Interviewer: The target is a YCII-related domain-containing protein from Actinomycetes: MSLNSASPSIGRRLFAGQAFVLLVEYTAPLERIDELLDAHRAWLDSHFADGTFLVSGPRVPREGGTILATGESRSQLEQVICHDPFVQAGAARYQIVEFTPTRGPYA

The starting nanobody, numbered sequentially, is: QVQLVESGGGLVQSGDSLRLSCTASGRTSGIILMGWYRQAPGKRRELVADIFGTWRKEYADSVKGRFTISRDNTKDTVYLQMNSLKPEDTAVYYCNAVTTRRLEEYWGKGTQVTVSS

Structure prediction before any mutation:
Amino acid sequence: MSLNSASPSIGRRLFAGQAFVLLVEYTAPLERIDELLDAHRAWLDSHFADGTFLVSGPRVPREGGTILATGESRSQLEQVICHDPFVQAGAARYQIVEFTPTRGPYA
Amino acid sequence: QVQLVESGGGLVQSGDSLRLSCTASGRTSGIILMGWYRQAPGKRRELVADIFGTWRKEYADSVKGRFTISRDNTKDTVYLQMNSLKPEDTAVYYCNAVTTRRLEEYWGKGTQVTVSS
Repeated sequence: MSLNSASPSIGRRLFAGQAFVLLVEYTAPLERIDELLDAHRAWLDSHFADGTFLVSGPRVPREGGTILATGESRSQLEQVICHDPFVQAGAARYQIVEFTPTRGPYA
Repeated sequence: QVQLVESGGGLVQSGDSLRLSCTASGRTSGIILMGWYRQAPGKRRELVADIFGTWRKEYADSVKGRFTISRDNTKDTVYLQMNSLKPEDTAVYYCNAVTTRRLEEYWGKGTQVTVSS
């Protein structure tokens, strides 16, 4: 990818015109989710550290989670997701929503 | 707060290489973007190389294929390898960082690169 502006906005630098919402749905009881939570958070932290994930949190009501992410492609994120301890334990499934940021202070 | 210190600038001949370094100190765990800007006399400051996290790299067309940005395992140091330098690369080079916390932006004081013909 190539820079199109000499002074791109922070949003352009952050997203590069491509953003993802990862919708996490729990498929196991919350007791099981809580057992996996430390491992899940360690996985999250590794991807906060590499910049793939920007923010995450549990849904309200607590039926899953949401992750705002960036990445090179949907297939790259699918590889990241398959290593989520929730997914490996069969305790959650993901839906990936890709969008192009076009409006707002981070577009 | 984050402080950025550049090093590696200097006077070189056309065709030479230089490697710039920028080391971040302070509250560095939240740095998500690091980039190299340059400003030549009488010109606007321009972003020439950018790295998101440790992996997504972007370059200005004028330096693509000649410059390479990289970031170490700790993510506290970013490098700019500048090959096949040209007189038009002469500028003050500034390190820039953006944190995840409120997307705060930090700047180094710059290092001079001068390329003689």

Designer: Every structure and binding effect here is computed by a prediction model rather than measured.

Interviewer: Weaker or stronger: the binder with p.Arg56Phe?

Designer: Much weaker, by prediction. Arg56 in CDR2 hydrogen-bonds to target Thr70 and the backbone of Arg13 and Leu14. A phenyl ring cannot donate those bonds, which may explain why no reliable complex emerges. The starting design remains the current lead.

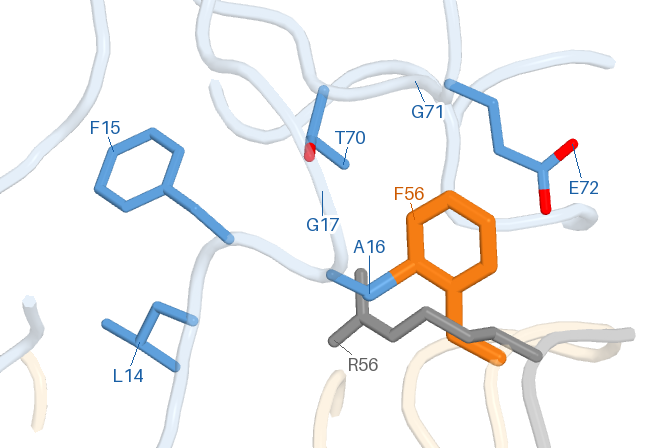
p.Arg56Phe near target Leu14, Ala16 and Thr70, with old side chains gray, new ones orange and target residues blue. In every panel, a dashed line is a polar contact in that particular model; the description keeps to bonds found in a majority of the models.

Interviewer: Pick the word for binding with p.Asp50Trp, p.Phe52Ile and p.Trp55Arg: stronger or weaker?

Designer: Far weaker, the model says, with no dependable pose. In CDR2, Asp50 forms a salt bridge with target Arg13, Phe52 lies against Leu14 and Leu54, and Trp55 bonds to the target's Asp50 backbone. Losing the salt bridge could matter, but the mutations cannot be separated here.

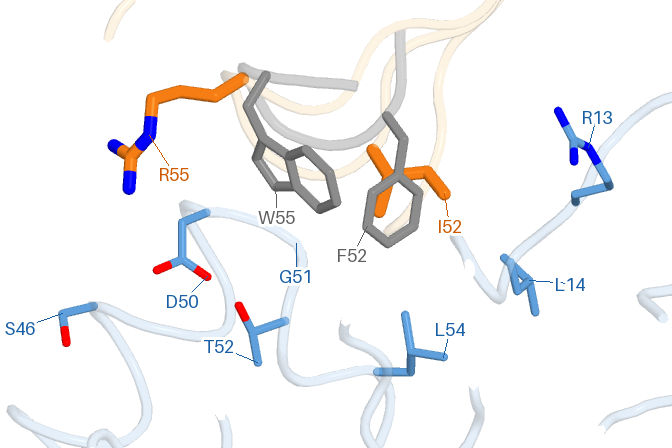
p.Phe52Ile and p.Trp55Arg near target Leu14, Asp50 and Leu54.

Interviewer: Is binding diminished by p.Ile32Phe, p.Lys57Tyr and p.Tyr59Ser?

Designer: Yes, sharply in the prediction. Ile32 in CDR1 nestles against target Leu14 and Gly51, where a ring might not fit. In CDR2, Lys57 only grazes target Met1, and Tyr59 pairs backbones with Leu3. The variant's placement is uncertain, and so is the culprit.

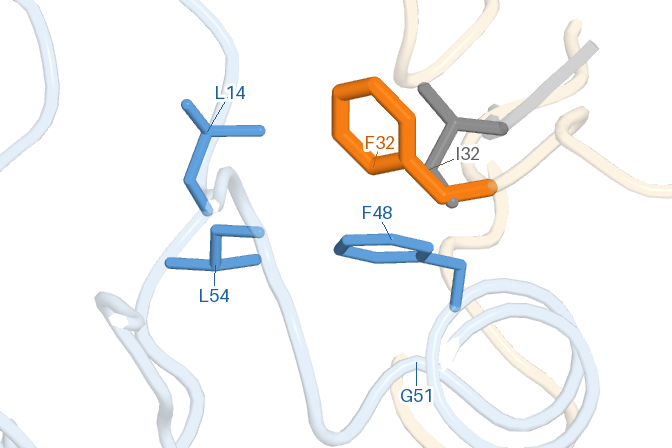
p.Ile32Phe near target Leu14, Gly51 and Leu54.

Interviewer: Would it bind better or worse after p.Gly35Asp, p.Glu58Phe and p.Asn96Trp?

Designer: Much worse, apparently, with no convincing modelled complex. Asn96 in CDR3 hydrogen-bonds to target Arg13, which Gly35 in CDR1 brushes, while Glu58 in CDR2 rests on Met1 and Leu3. Larger side chains may crowd the arginine, despite aspartate's complementary charge.

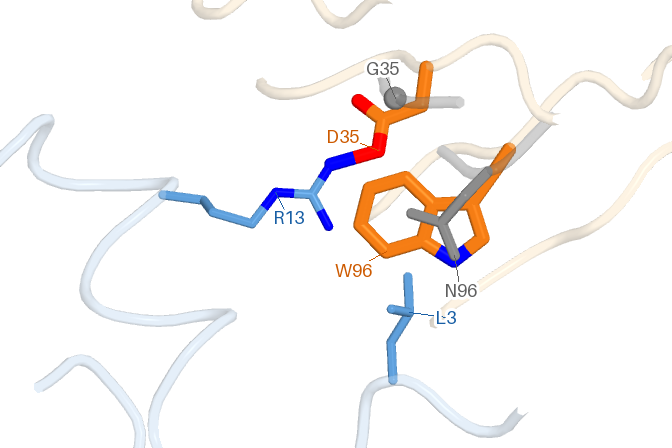
p.Asn96Trp and p.Gly35Asp with target Leu3 and Arg13.

Interviewer: For tighter binding, is a variant with p.Gly53Thr, p.Leu103Gln and p.Glu105Trp worth synthesizing?

Designer: No, it is predicted to bind far worse and finds no clear position. Gly53 in CDR2 skims the target. In CDR3, Leu103 contacts target Ile10 and Tyr106, and Glu105 forms a salt bridge with Arg13. Giving up both hydrophobic packing and a charge pair is plausibly costly.

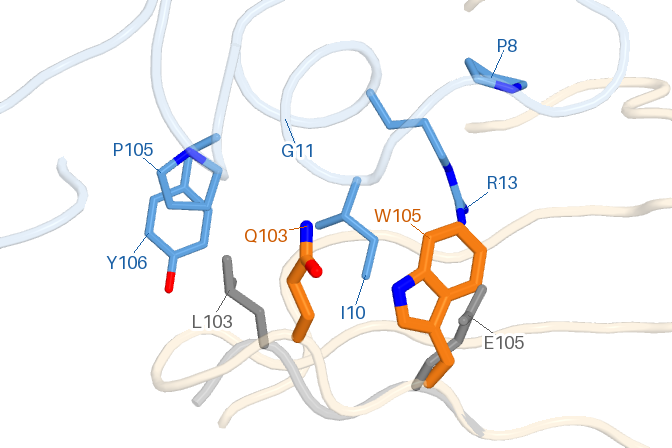
p.Leu103Gln and p.Glu105Trp laid onto the earlier pose, near target Ile10, Arg13 and Tyr106.

Interviewer: Is the p.Asp50Ser variant a poorer binder than the current lead?

Designer: Yes, a far poorer one in the model. Serine is shorter and neutral, so it cannot replace the salt bridge to target Arg13. This mutation alone leaves the pose unresolved, suggesting that the charge pair anchors the interface.

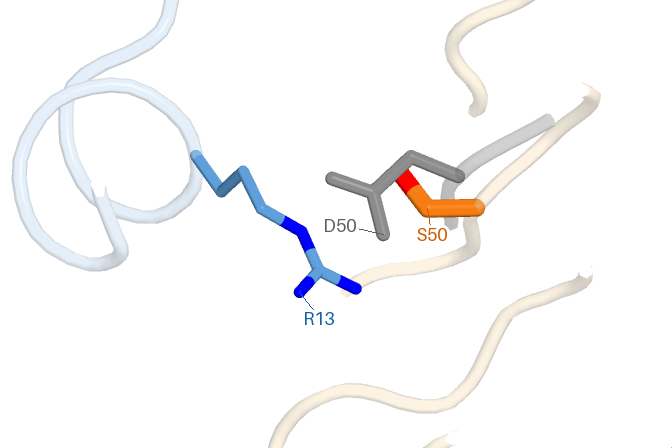
p.Asp50Ser beside target Arg13.

Interviewer: Weaker or stronger with p.Trp55Tyr, p.Glu58Trp and p.Tyr59Trp?

Designer: Predicted weaker. These CDR2 positions meet target Gly71, Glu72 and the Asp50 backbone through Trp55, and the target's N-terminus through Glu58 and Tyr59. The new rings yield no trustworthy pose, and the old contacts don't reveal which is responsible.

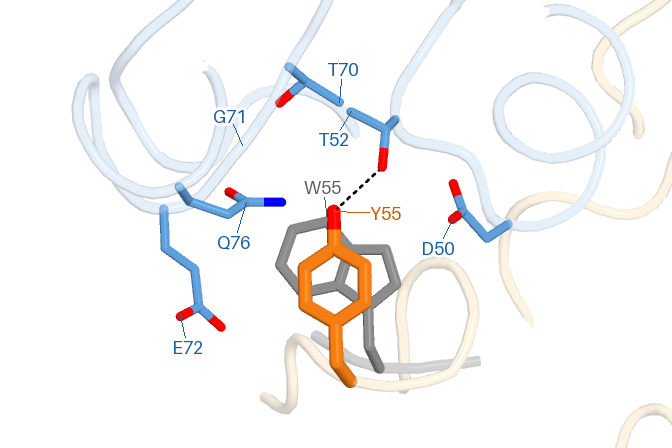
p.Trp55Tyr near target Asp50, Gly71 and Glu72.

Interviewer: Choose a word for p.Leu33Arg, p.Phe52Gln and p.Glu105Gln: stronger or weaker?

Designer: Weaker, by a wide computed margin, and the docking is uncertain. Leu33 in CDR1 leans on target Arg13 and Leu14. Arginine there would bring like charges together just as Gln105 gives up a salt bridge, a plausible penalty. Gln52 also replaces a ring beside target Leu14, with unknown effect.

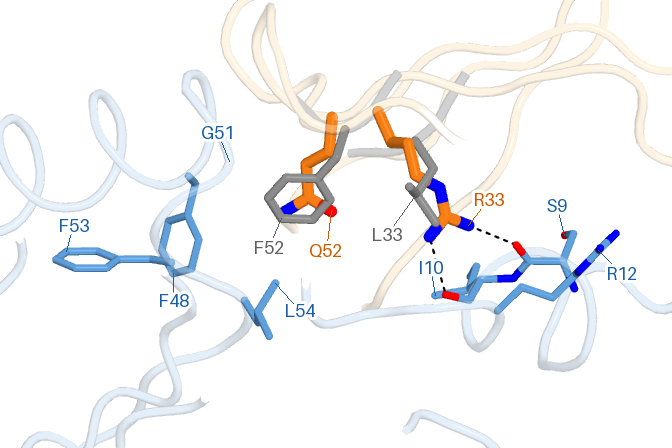
p.Phe52Gln and p.Leu33Arg near target Ile10, Arg12 and Leu54.

Interviewer: Do p.Asp50Thr, p.Phe52Trp and p.Glu58Trp diminish binding?

Designer: Yes, predicted binding falls steeply, without a credible pose. Threonine, like serine, lacks the charge to pair with target Arg13. That may be enough, whatever the tryptophans do near target Leu14 and Leu3.

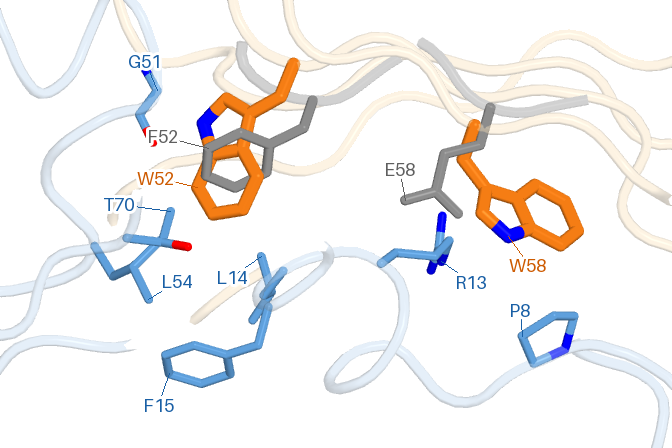
p.Phe52Trp and p.Glu58Trp near target Pro8, Leu14 and Leu54.

Interviewer: Better or worse after p.Leu33Phe, p.Asp50Leu and p.Glu105Lys?

Designer: Far worse, the model suggests, and it cannot place the binder firmly. All these positions contact target Arg13. The acidic partners disappear, lysine adds a like charge and Phe33 adds bulk, probably making the site inhospitable to arginine.

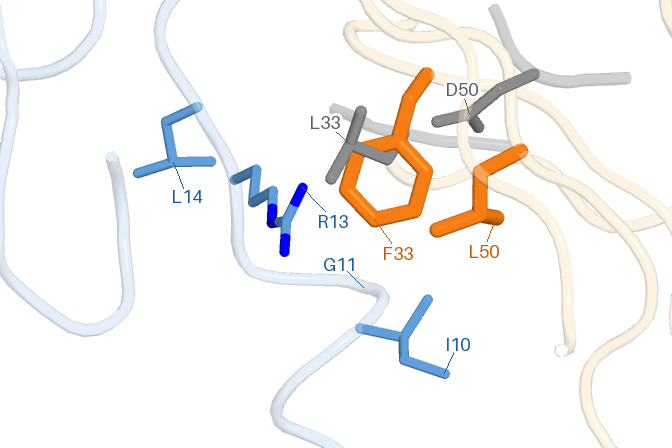
p.Leu33Phe and p.Asp50Leu near target Ile10, Arg13 and Leu14.

Interviewer: Is p.Tyr59Phe worth making for tighter binding?

Designer: No, it is expected to bind worse, and its pose is doubtful. Only a hydroxyl is removed, and Tyr59 bonds to target Leu3 through its backbone, which phenylalanine shares. The contacts don't explain this result.

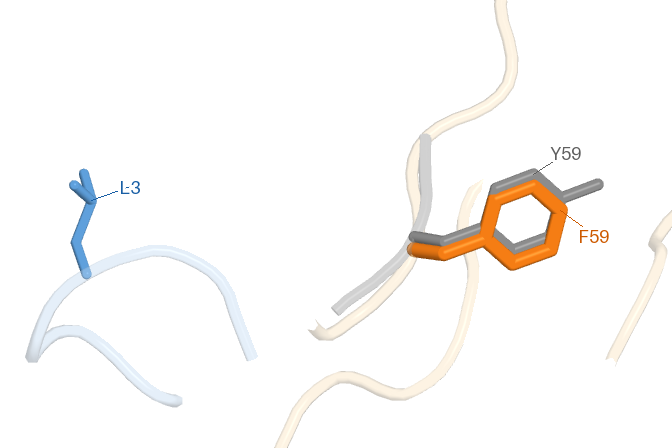
p.Tyr59Phe beside target Leu3.

Interviewer: Do p.Trp55Arg, p.Arg56Lys and p.Tyr59Phe make a poorer binder than the current lead?

Designer: Yes, much poorer by prediction, with no settled complex. Lysine keeps Arg56's charge but lacks the branched guanidinium that bonds to the target backbone at Arg13 and Leu14. That could contribute, although Phe59 is already unfavorable alone and Trp55's contacts are also at stake.

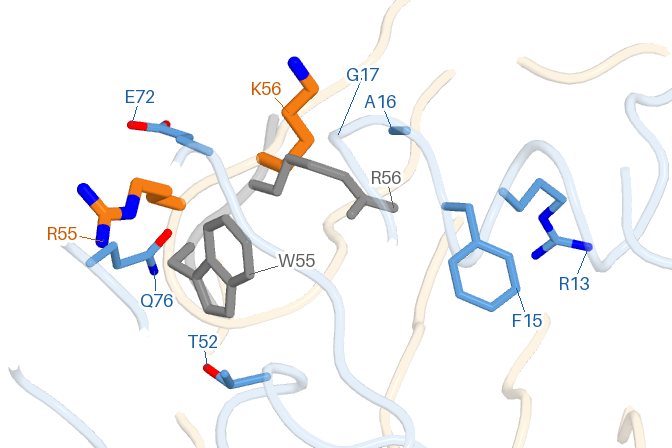
p.Arg56Lys and p.Trp55Arg near target Arg13, Ala16 and Glu72.

Interviewer: Weaker or stronger with p.Phe52Gln alone?

Designer: Neither; predicted binding is about equal. Phe52 packs against target Leu14, Gly51, Leu54 and Thr70. Glutamine keeps the Leu14 contact and hydrogen-bonds to the Gly51 backbone, perhaps offsetting the lost packing. The ring seems dispensable, but the current lead stays.

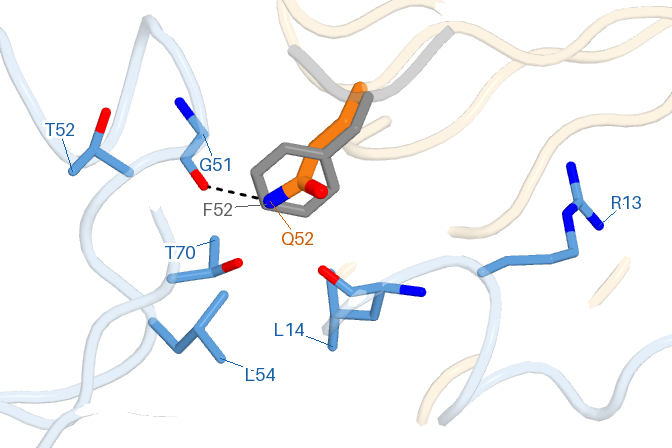
p.Phe52Gln near target Leu14, Gly51, Leu54 and Thr70.

Interviewer: Which word fits p.Leu33Phe, p.Gly35Tyr and p.Thr54Arg: stronger or weaker?

Designer: Much weaker, as modelled, with no reliable arrangement. Leu33 and Gly35 both border target Arg13, so rings there may overfill the space. Thr54 in CDR2 only brushes target Asp50, and nothing shows that Arg54 would pair with it.

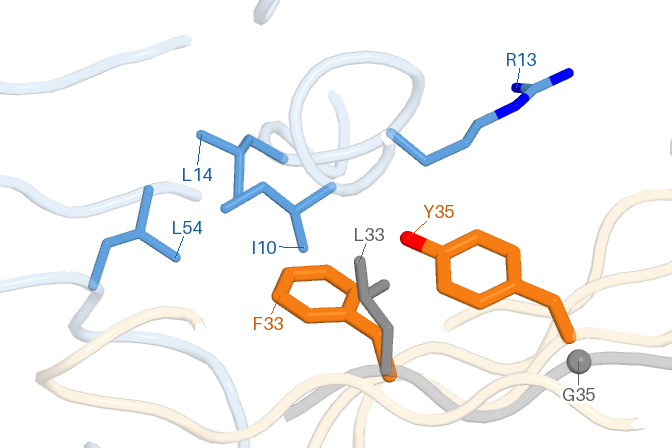
p.Leu33Phe and p.Gly35Tyr near target Ile10, Arg13 and Leu14.

Interviewer: Is binding reduced by p.Leu33Asn, p.Met34Ser and p.Asp50Glu?

Designer: Yes, greatly in the prediction, and the pose is undetermined. Asn33 puts a polar group against target Leu14, while Met34 in CDR1 has little target contact to lose. Glu50 keeps the charge facing target Arg13 but may be too long; this step cannot isolate that.

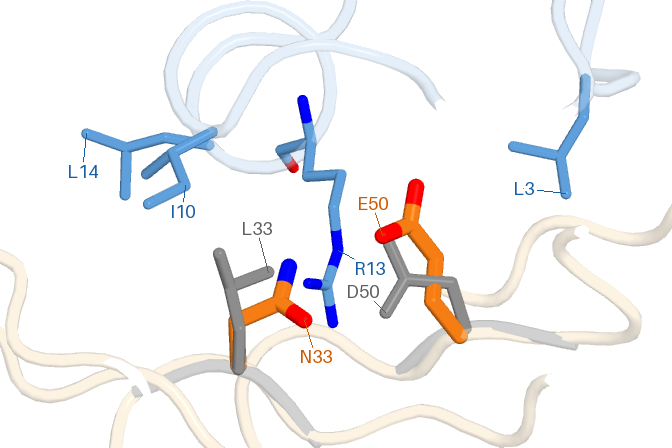
p.Asp50Glu and p.Leu33Asn laid onto the earlier pose, near target Arg13 and Leu14.

Interviewer: Would it bind better or worse after p.Trp55Arg, p.Leu103Ile and p.Glu104Thr?

Designer: Better, by prediction, and this becomes the current lead. Arg55 trades tryptophan's contacts for packing against target Ala49 and Asp50, hydrogen-bonding to the Ser46 backbone and pairing backbones with Ala49. Binder Thr54 also bonds to Ala49, and Arg56 gains target Gly51, while contacts with Thr70 disappear. In CDR3, Ile103 keeps leucine's contacts, and position 104 still has no steady partner.

A flexible hydrogen-bond donor may suit the end of this target helix, though no mutation earns sole credit. The earlier Arg55 variants also altered binder Asp50 or Arg56, which may explain their different fate.

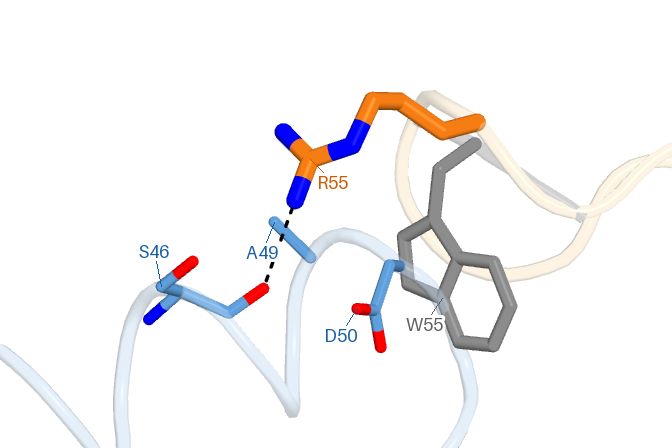
p.Trp55Arg near target Ser46, Ala49 and Asp50, with the old binder laid onto the new pose.

Interviewer: Is adding p.Phe52Ile worthwhile for tighter binding?

Designer: Yes, it is predicted to bind far better and becomes the current lead. Isoleucine keeps the contacts with target Leu14, Gly51 and Leu54. Elsewhere, binder Tyr37 now packs against target Arg13, Thr99 bonds to Tyr106 and Thr104 meets Pro105, while contacts such as Ile103 with target Ile10 fade. A compact hydrophobic side chain may let the surfaces settle together. Its earlier appearance was probably masked by the loss of binder Asp50.

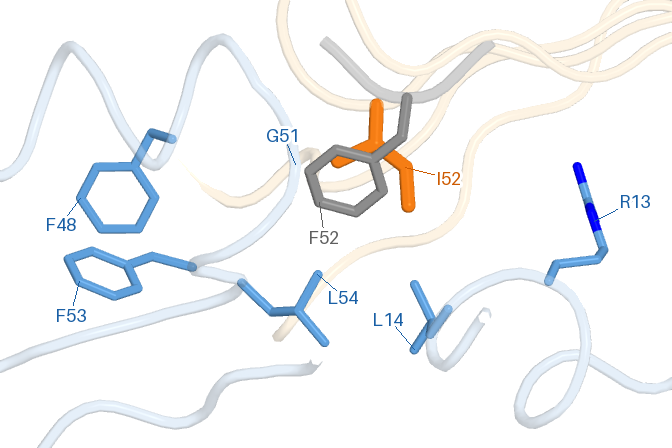
p.Phe52Ile near target Leu14, Gly51 and Leu54.

Interviewer: Is the p.Ile52Pro variant a poorer binder than the current lead?

Designer: Yes, far poorer in the model. Proline loses the packing against target Leu14 and Leu54, and the binder shifts. Ile103 gains contacts, but Arg55 loses its hold on target Ala49 and Asp50. Proline's constrained backbone may distort CDR2, so Ile52 stays.

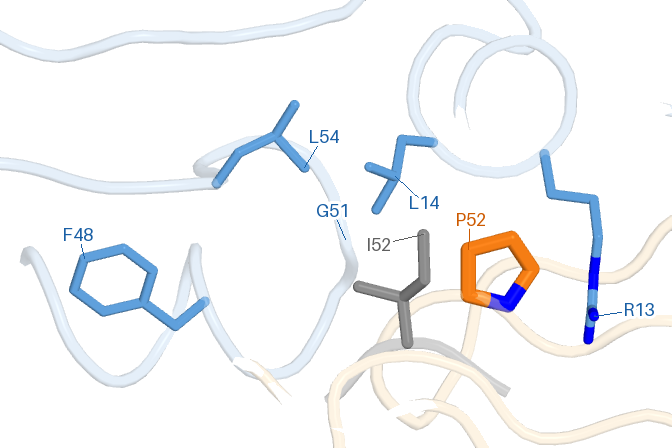
p.Ile52Pro near target Arg13, Leu14, Gly51 and Leu54.

Interviewer: Weaker or stronger with p.Ile52Val, p.Arg56Leu and p.Val98Leu?

Designer: Much weaker by prediction, with no dependable pose. Leucine cannot reproduce Arg56's hydrogen bonds to the target backbone, echoing the phenylalanine result. Val52 offers less surface to target Leu14, and Leu98 in CDR3 adds bulk beside Ile10, but their shares are unknown.

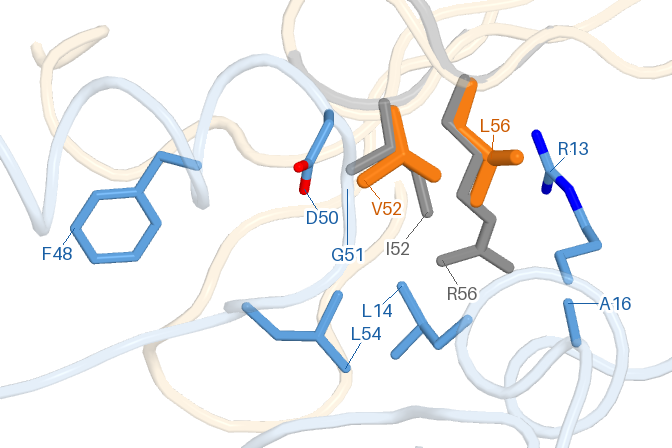
p.Arg56Leu and p.Ile52Val laid onto the earlier pose, near target Arg13, Leu14 and Gly51.

Interviewer: Which design comes out best overall?

Designer: The one carrying p.Phe52Ile, p.Trp55Arg, p.Leu103Ile and p.Glu104Thr. It is predicted to bind far better than the start, with a confidently modelled interface: QVQLVESGGGLVQSGDSLRLSCTASGRTSGIILMGWYRQAPGKRRELVADIIGTRRKEYADSVKGRFTISRDNTKDTVYLQMNSLKPEDTAVYYCNAVTTRRITEYWGKGTQVTVSS

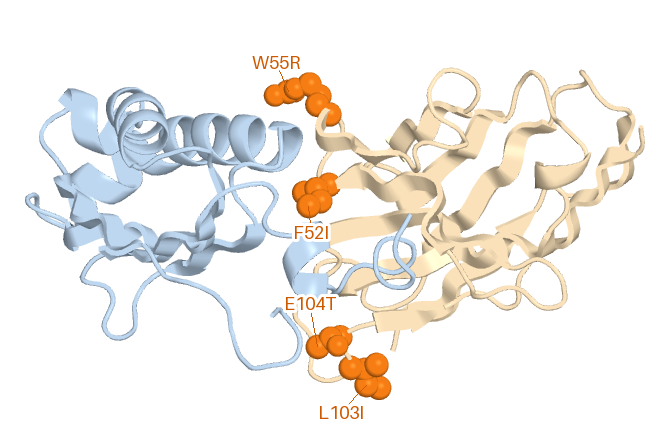
The final complex, with the target pale blue, the binder pale orange and side chains that differ from the start as orange spheres.

Interviewer: What does this target want from a binder?

Designer: The predictions favor surrounding target Arg13 with acids at binder positions 50 and 105, and hydrogen-bonding partners at Tyr37 and Asn96. They favor compact aliphatic side chains, Ile32, Leu33 and Ile52, against target Leu14 and its surroundings, and Arg56 to bond with exposed target backbone. Arg55 at the helix end near target Ala49 and Thr104 beside Pro105 and Tyr106 also fit, though neither is tested alone.

They disfavor neutralizing binder Asp50, replacing Arg56, putting proline at 52 and, for unclear reasons, changing Tyr59. Bulk or positive charge near target Arg13 also looks unfavorable, although that evidence comes from combined mutations.